# Fitting an antibody to a carboxymuconolactone decarboxylase-like protein

A lysine stands on one of the target's helices, and the starting antibody meets it with both a glutamate and a tyrosine. The target is a carboxymuconolactone decarboxylase-like domain-containing protein, and the binder is an Fv made of VH and VL chains. Every structure and binding effect here is a computed prediction, not an experimental finding.

Target sequence: MNKVEKFNDYRTRMNEKIMAADNKVIKRFFNLDTNAYQQGALNVKTKEMLGLACSMVLRCDDCVKYHLGKCQECGVTDEEVYEVFAIANLIGGSIVIPHFRRAVEYWEELKIS

Starting Fv: VH: QVQLVESGGGVVQPGRSLRLSCAASGFTFSNYSMHWVRQAPGKGLEWVAVIEHDLGMKYYADSVKGRFTISRDNSKNTLYLQMNSLRAEDTAVYYCARAEGPFGPGFRYLDIWGQGTMVTVSS VL: DIQMTQSPSTLSASVGDRVTITCRASQSIYLRLAWYQQKPGKAPKLLIYKASTLESGVPLRFSGSGSGTEFTLTISSLQPDDFATYYCQQRSYPATFGQGTKVEIK

Modelled complex:
């Protein structure tokens, strides 16, 4: 499996275990996440780009992978995604750069997936 | 055998509602993103909606946004399409379809289709 | 939204002919394209995914090529079973199909 398939398989399997715990607080948290990214005053594409930027500033590599996948699903272009990267790198400073490199690697893998 | 069977189509007046069902069998339904695609008589295919397998994210074509709701019940292996405020232009055969590749980003493609159910919206 | 433009709209050919159908995307979709076959009164059938990968059970006379914005479906030697309408599809949301190409026997 390529990097994208491995990440999605892992995420799916672990989310199944998390939900199977049947904990109300956990279920409500995941529901809030889903609701936040649905169409509202901002379209889904814009919300996924916002999530990507925030995830990169927070340096959560798995969050970045998830939102890059969603950006690909929403038709985000190279030009658009690099503008998001640029803003996140500016805000977070040089400590973001290693996560930016991993994001670029994953984005390139998405193109051939 | 992997199979999808749509039901619930019929003739309705504009402004009314209709709910379509799609019964799935022969595969682990909860692992797959599911789609609705429609085809007006004599016309091409038009994608309508998807519900993703993972967190249940929903996406809609602009032509149905706000009027149609896609949903699923994994315990019953059933996909639904609630169609409200129906218009003449919603007249079509409605297909449910499975997206192959439960572990890939955005699925592989629509590998299994049902036979479709006809919805006619007329005065 | 990504627009998919398919050509020709209708194509007449004889059994044994090489047939080529083209599909153009309004922005790069890289390899994210599928081809479907639909016969009258039937549901569509997936032929090719990821631009060039044949779905299981699809005859080897079918092939796909292209990347970015330009894609082709080729039938190397048209058979009587190949009279159908062919659609391309890109998979980003909202997913969009080409207008279709009807292949008729001459």
């Amino acid at each position: 499996m390529n990097k994208v398939e491995k990440f999605n398989d892992y995420r799916t399997r672990m989310n199944e275990k998390i939900m199977a715990a049947d904990n109300k607080v956990i279920k409500r948290f995941f529901n809030l996440d889903t609701n936040a990214y649905q169409q509202g005053a901002l379209n889904v594409k814009t919300k996924e780009m916002l999530g990507l930027a925030c995830s990169m500033v927070l340096r959560c590599d798995d969050c970045v992978k998830y939102h890059l996948g969603k950006c690909q699903e929403c038709g985000v272009t190279d030009e658009e995604v690099y503008e998001v990267f640029a803003i996140a790198n500016l805000i977070g400073g040089s400590i973001v750069i290693p996560h930016f490199r991993r994001a670029v690697e994953y984005w390139e893998e998405l193109k051939i997936s | 055998q992997v199979q999808l069977v749509e039901s619930g189509g019929g003739v309705v007046q504009p402004g009314r509602s209709l709910r379509l069902s799609c019964a799935a069998s022969g595969f682990t339904f909860s692992n797959y993103s599911m789609h609705w695609v429609r085809q007006a008589p004599g016309k091409g295919l038009e994608w309508v909606a998807v519900i993703e397998h993972d967190l249940g994210m929903k996406y809609y074509a602009d032509s149905v946004k706000g009027r149609f709701t896609i949903s699923r019940d994994n315990s019953k292996n059933t996909l639904y399409l609630q169609m409200n405020s129906l218009r003449a232009e919603d007249t079509a055969v409605y297909y449910c379809a499975r997206a192959e590749g439960p572990f890939g980003p955005g699925f592989r493609y629509l590998d299994i289709w049902g036979q479709g159910t006809m919805v006619t919206v007329s005065s | 939204d990504i627009q998919m433009t398919q050509s020709p709209s209708t194509l007449s050919a004889s059994v044994g002919d090489r047939v080529t159908i083209t599909c153009r995307a309004s922005q790069s979709i890289y390899l994210r394209l599928a081809w479907y076959q639909q016969k009258p009164g039937k549901a569509p059938k997936l032929l090719i995914y990821k631009a060039s990968t044949l779905e299981s059970g699809v005859p080897l006379r079918f092939s796909g090529s292209g990347s970015g914005t330009e894609f082709t479906l080729t039938i190397s030697s048209l058979q009587p079973d190949d009279f159908a309408t062919y659609y391309c599809q890109q998979r980003s949301y909202p997913a969009t199909f080409g207008q279709g190409t009807k292949v008729e026997i001459k």

Numbering runs sequentially along each chain, and residues without a VH or VL label belong to the target. The lysine is K70, which forms a salt bridge with VH E52 and a hydrogen bond with VH Y59. Each step mutates the working design, the best one so far, and is compared with it.

## The VH loops around Y37, K70 and E73

The first step, VH M57→E in CDR-H2, sharply reduces predicted binding. The methionine lies against T34, Y37 and Q38, while the glutamate variant has no reliable pose. A plausible reason is that a charged group pays to shed its water on a surface suited to a nonpolar side chain. The methionine stays.

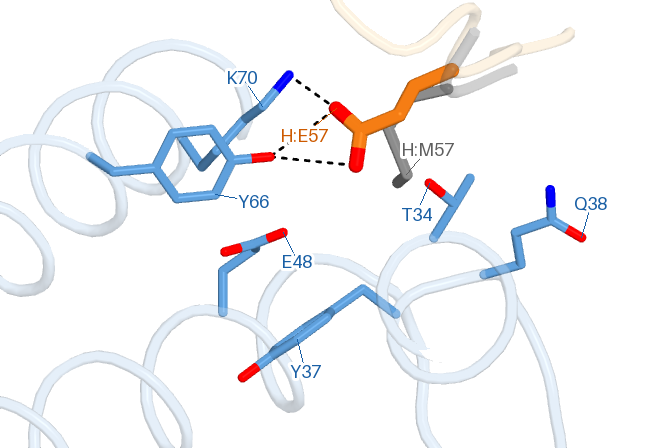
VH M57→E near T34, Y37 and Q38, with the old side chain in gray, the new one in orange and target residues in blue. In every panel, a dashed line is a polar contact in that particular model; a bond that most other predictions lack is treated as absent in the text.

With VH P105→H + VL R91→S, the modelled interaction gets weaker. In CDR-H3, histidine rests on K70 and E73, whereas proline only grazes N8 and E73. In CDR-L3, however, serine loses the arginine's hydrogen bond to the S113 backbone. Backbone bonds from VH L55 to T34 and VL S92 to Q72 also go, despite new packing on T12 and V44. Either mutation could be responsible, and neither is kept.

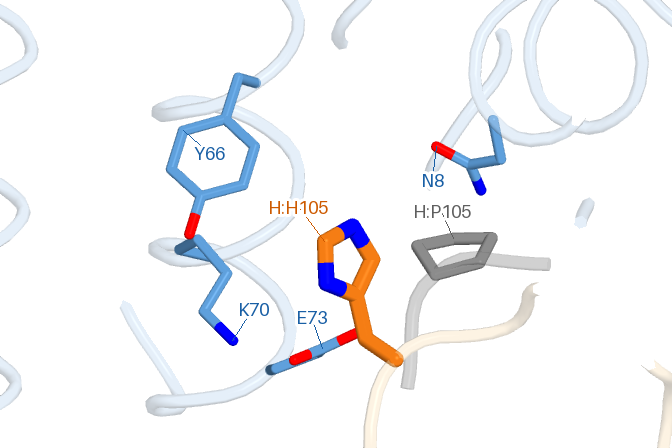
VH P105→H near N8, K70 and E73, with the old binder laid onto the new pose.

VH Y59→I + VH P105→A is strongly disfavored by the calculation. Isoleucine cannot supply the tyrosine's hydrogen bond to K70, and alanine removes the proline's constraint on the loop. With no dependable pose, these remain possible causes only. The pair is dropped.

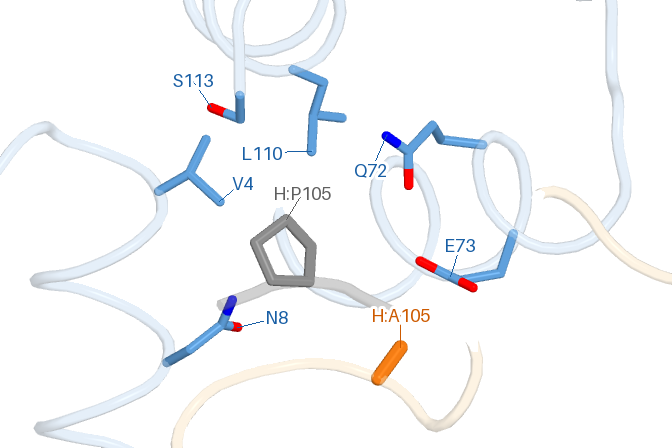
VH P105→A near N8 and E73, with the variant laid onto the earlier pose.

VH Y59→M, made alone, reduces predicted binding. Methionine preserves the packing on V44 but loses the bond to K70, and VH M57 slips off T34. Neither replacement tried here has a hydroxyl, which suggests that greasy bulk does only part of the tyrosine's job. VH Y59 remains.

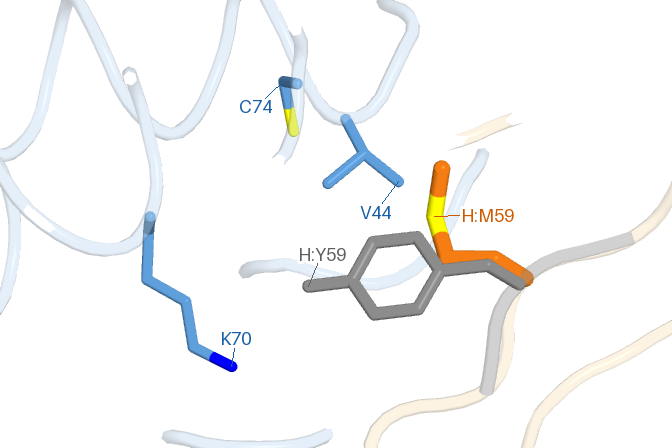
VH Y59→M beside V44, K70 and C74.

VH G106→K is predicted to be very damaging. This CDR-H3 glycine just brushes E73, so a positive charge might seem a natural partner, yet the variant cannot be placed with confidence. The loop may need glycine's small size or backbone freedom, and it keeps that residue.

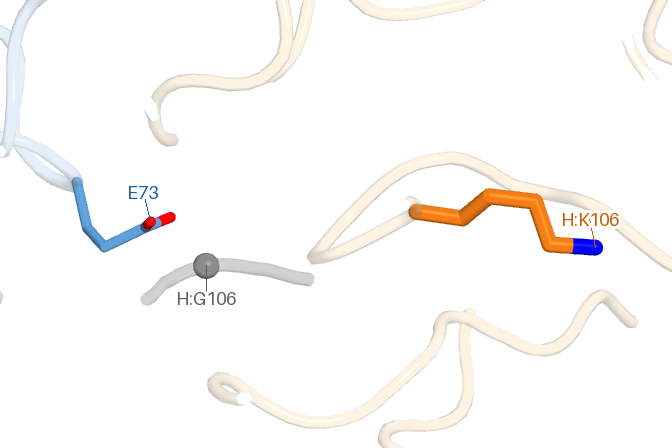
VH G106→K near E73, with the variant laid onto the earlier pose.

## The target's first helix

Predicted binding is improved by VH G104→Q. Glycine hardly reaches N8, but glutamine hydrogen-bonds to it, packs on E5 and bonds to the E5 backbone. An amide can both donate and accept hydrogen bonds, which probably suits this polar stretch of helix. Elsewhere, VH H53 and VH F103 settle on T12 and VH L55 on M19, while some contacts with T34, Q38 and E73 fade. This becomes the working design.

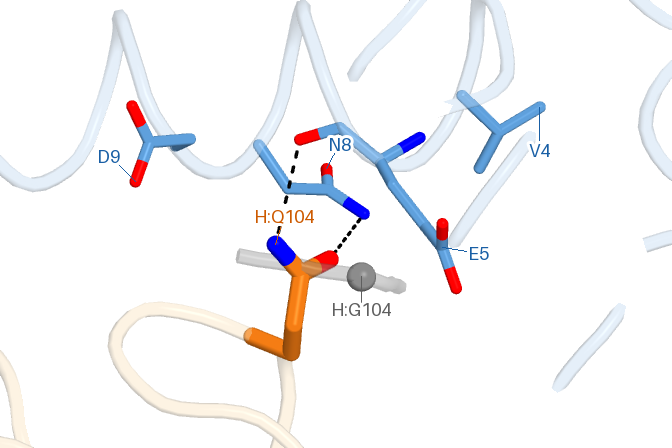
VH G104→Q near E5, N8 and D9, with the old binder laid onto the new pose.

## VL at Q72 and the target's tail

The calculation favors VL S92→G. Serine bonds to the Q72 backbone and packs on E73, while glycine keeps only a faint touch on E73. Far away, VH D54 recovers a hydrogen bond to N15 seen in the starting design. The local contacts do not explain the gain, though a more flexible CDR-L3 might let the Fv seat better. The glycine is carried forward.

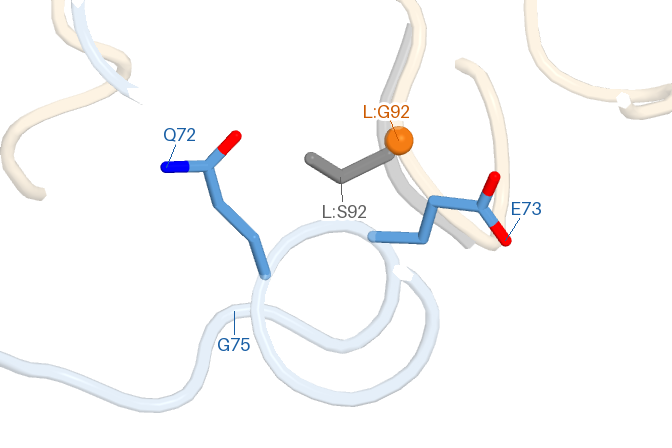
VL S92→G beside Q72, E73 and G75.

VL K50→R in CDR-L2 leaves predicted binding essentially unchanged. Both long, positive side chains lie against S113, the last residue of the target sequence, and arginine adds nothing new. The working design retains lysine.

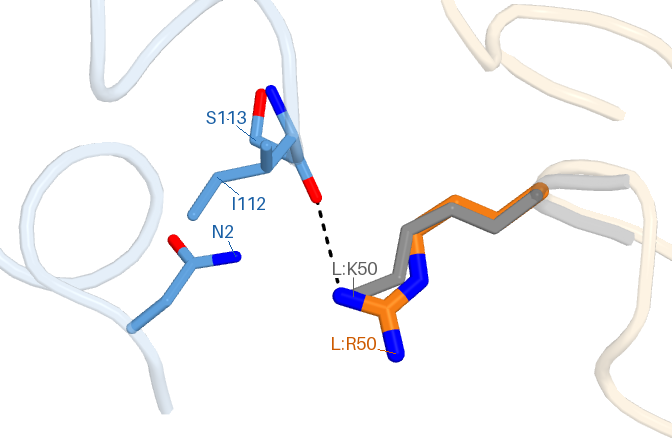
VL K50→R near I112 and S113.

## CDR-H2 from Q38 to N15

VH K58→T is predicted to be tolerated, with no clear gain. Lysine and threonine each skim Q38, so this position seems peripheral. VL Y30 loses its packing on Q72 without apparent cost. The mutation is not adopted at this step.

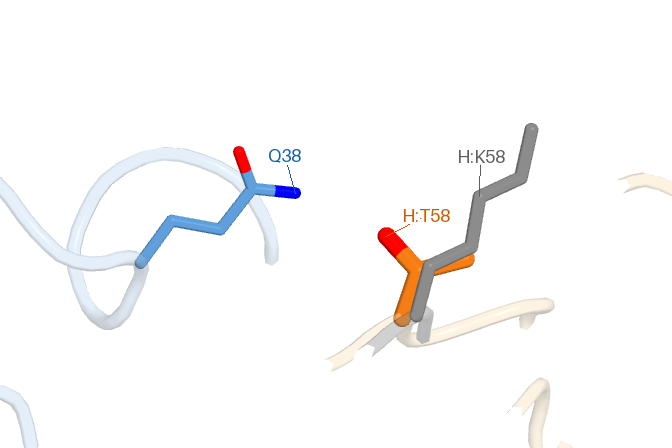
VH K58→T next to Q38.

The modelled interaction gets stronger with VH D54→Q + VL A95→T. Aspartate forms a salt bridge with R11, packs on T12 and bonds to N15, and glutamine trades these for packing on E16. VL position 95 has no lasting target contact with either residue, and VL Y30 and VL R32 lose interactions with Q72. A neutral side chain may sit more easily near acidic E16, but the contacts give no clear explanation and the two effects cannot be separated. Both mutations join the working design.

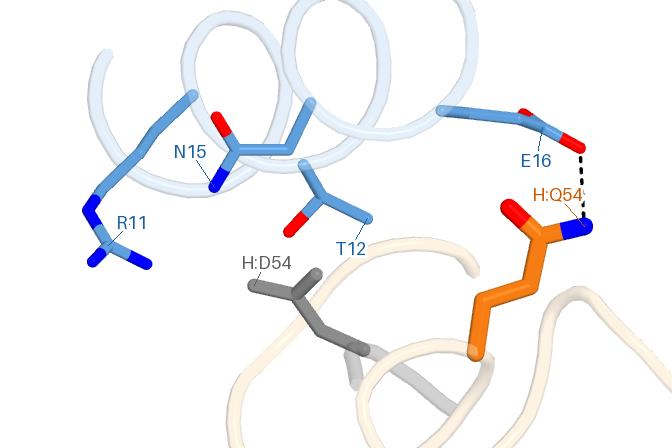
VH D54→Q among R11, T12, N15 and E16.

## The Q72–E73 patch and nearby S113

VL R91→K is disfavored by the calculation, although it conserves the charge. Both residues make only glancing contact with S113 in this comparison, but VL K50 loses its hydrogen bond to the I112 backbone. Arginine's broad guanidinium group may help organize the contacts around the target's tail, so the setback could be indirect. Arginine stays.

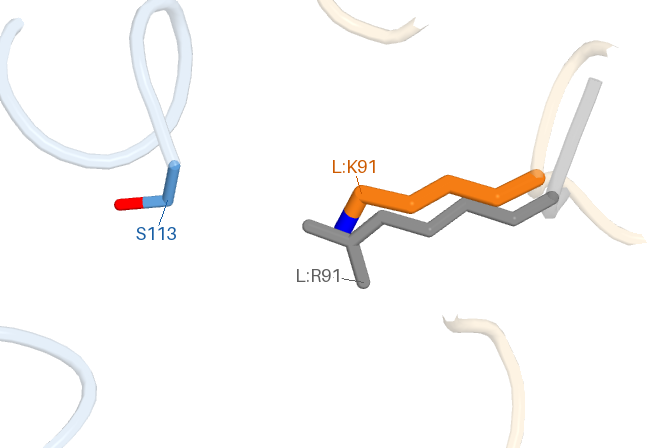
VL R91→K near S113.

For VH F107→L + VL R32→Y, predicted binding is greatly reduced. The phenylalanine in CDR-H3 rests on E73 and the arginine in CDR-L1 on Q72, so the pair alters the partners of adjacent target residues. Losing the flat ring, losing the charge or adding a rigid tyrosine could each matter, and the variant gives no trustworthy pose to inspect. Both are discarded.

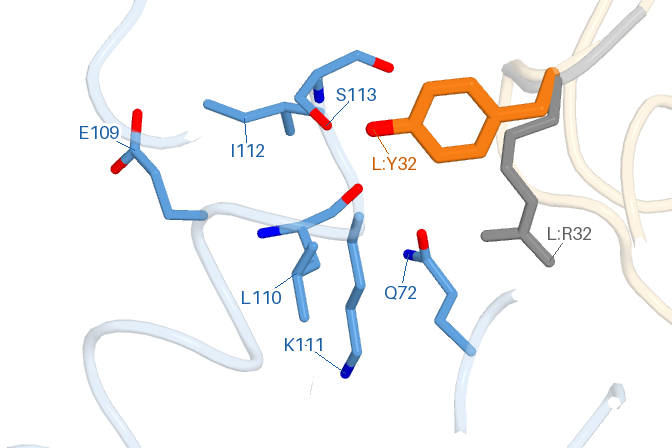
VL R32→Y near Q72 and L110 to S113, with the variant laid onto the earlier pose.

## The VH loops around T12

VH K58→T + VH F103→G is predicted to be advantageous. Threonine gives up the marginal contact with Q38. Glycine sheds the phenylalanine's packing on D9, T12 and R13 but preserves its backbone hydrogen bond to T12. Meanwhile VH Q54 gains a bond to N15, VH L55 leaves M19, and a close like-charge approach between VH E100 and E5 disappears.

Since VH K58→T alone was neutral in an earlier background, the glycine is the likelier contributor, though it is never tested alone. Removing a large ring may let the loops fit this polar helix more comfortably. Both mutations are kept.

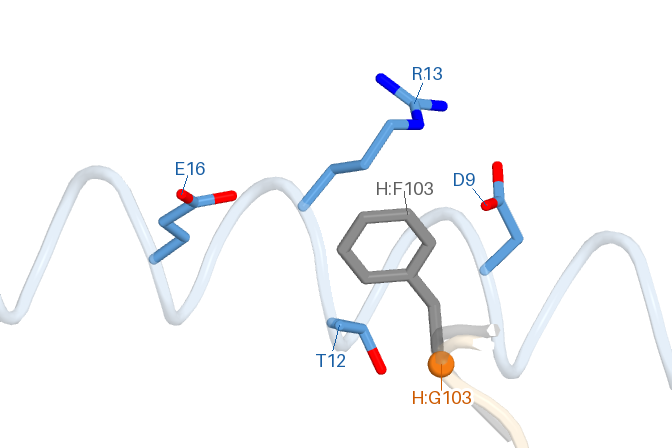
VH F103→G beside D9, T12, R13 and E16.

VH E52→D + VH Q54→M weakens the modelled interaction. The shorter aspartate loses the salt bridge to K70, although it also escapes the nearby negative charge of E73. Methionine packs on T12 and N15 but cannot reproduce the hydrogen bonds that glutamine now makes to N15 and the T12 backbone. VH M57 also loses Y37. Lost polar partners at either position could account for the result, and the pair is set aside.

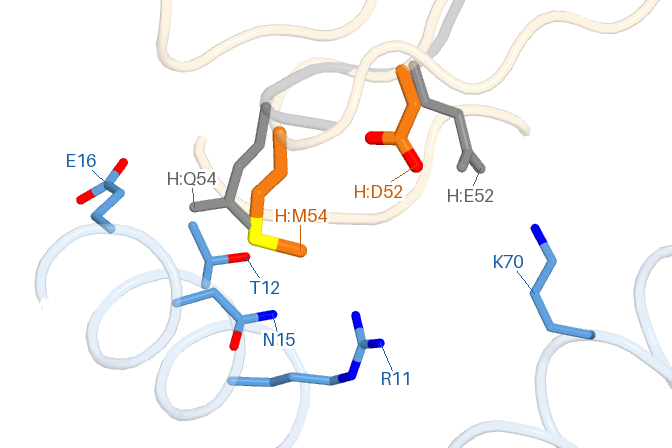
VH E52→D + VH Q54→M near T12, N15 and K70.

## The whole interface

The best design carries VH D54→Q, VH K58→T, VH F103→G, VH G104→Q, VL S92→G and VL A95→T. Its predicted binding is much improved over the start, and its interface is modelled with confidence.

Final Fv: VH: QVQLVESGGGVVQPGRSLRLSCAASGFTFSNYSMHWVRQAPGKGLEWVAVIEHQLGMTYYADSVKGRFTISRDNSKNTLYLQMNSLRAEDTAVYYCARAEGPGQPGFRYLDIWGQGTMVTVSS VL: DIQMTQSPSTLSASVGDRVTITCRASQSIYLRLAWYQQKPGKAPKLLIYKASTLESGVPLRFSGSGSGTEFTLTISSLQPDDFATYYCQQRGYPTTFGQGTKVEIK

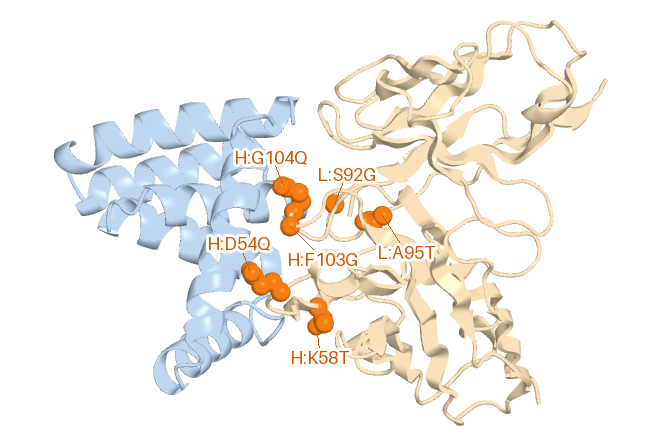
The final complex, with the target in pale blue, the binder in pale orange and side chains that differ from the start as orange spheres.

Around K70, the predictions favor an acid long enough to reach it, VH E52, and a tyrosine, VH Y59, that bonds to it while covering V44. The neighboring surface suits nonpolar side chains, with VH L55 on F30 and VH M57 on T34 and Y37.

Along the first helix, they favor well-placed polar groups. VH Q104 engages E5 and N8, VH Q54 engages T12 and N15, and VH R108 forms a salt bridge with E5. At VH 103, a backbone bond to T12 appears sufficient.

Near Q72 and E73, the favored design keeps VH F107, VL R32 and the backbone bond from VL Y93, with glycines at VH 106 and VL 92. VL Y30 bonds to D78 and packs on K111. At the tail, arginine is preferred at VL 91, while lysine or arginine serves at VL 50.

The predictions argue against an acid at VH 57, a lysine at VH 106 and replacements that give up the partners of K70. They also caution against keeping a side chain just because it touches the target, since the favored design gives up several such contacts.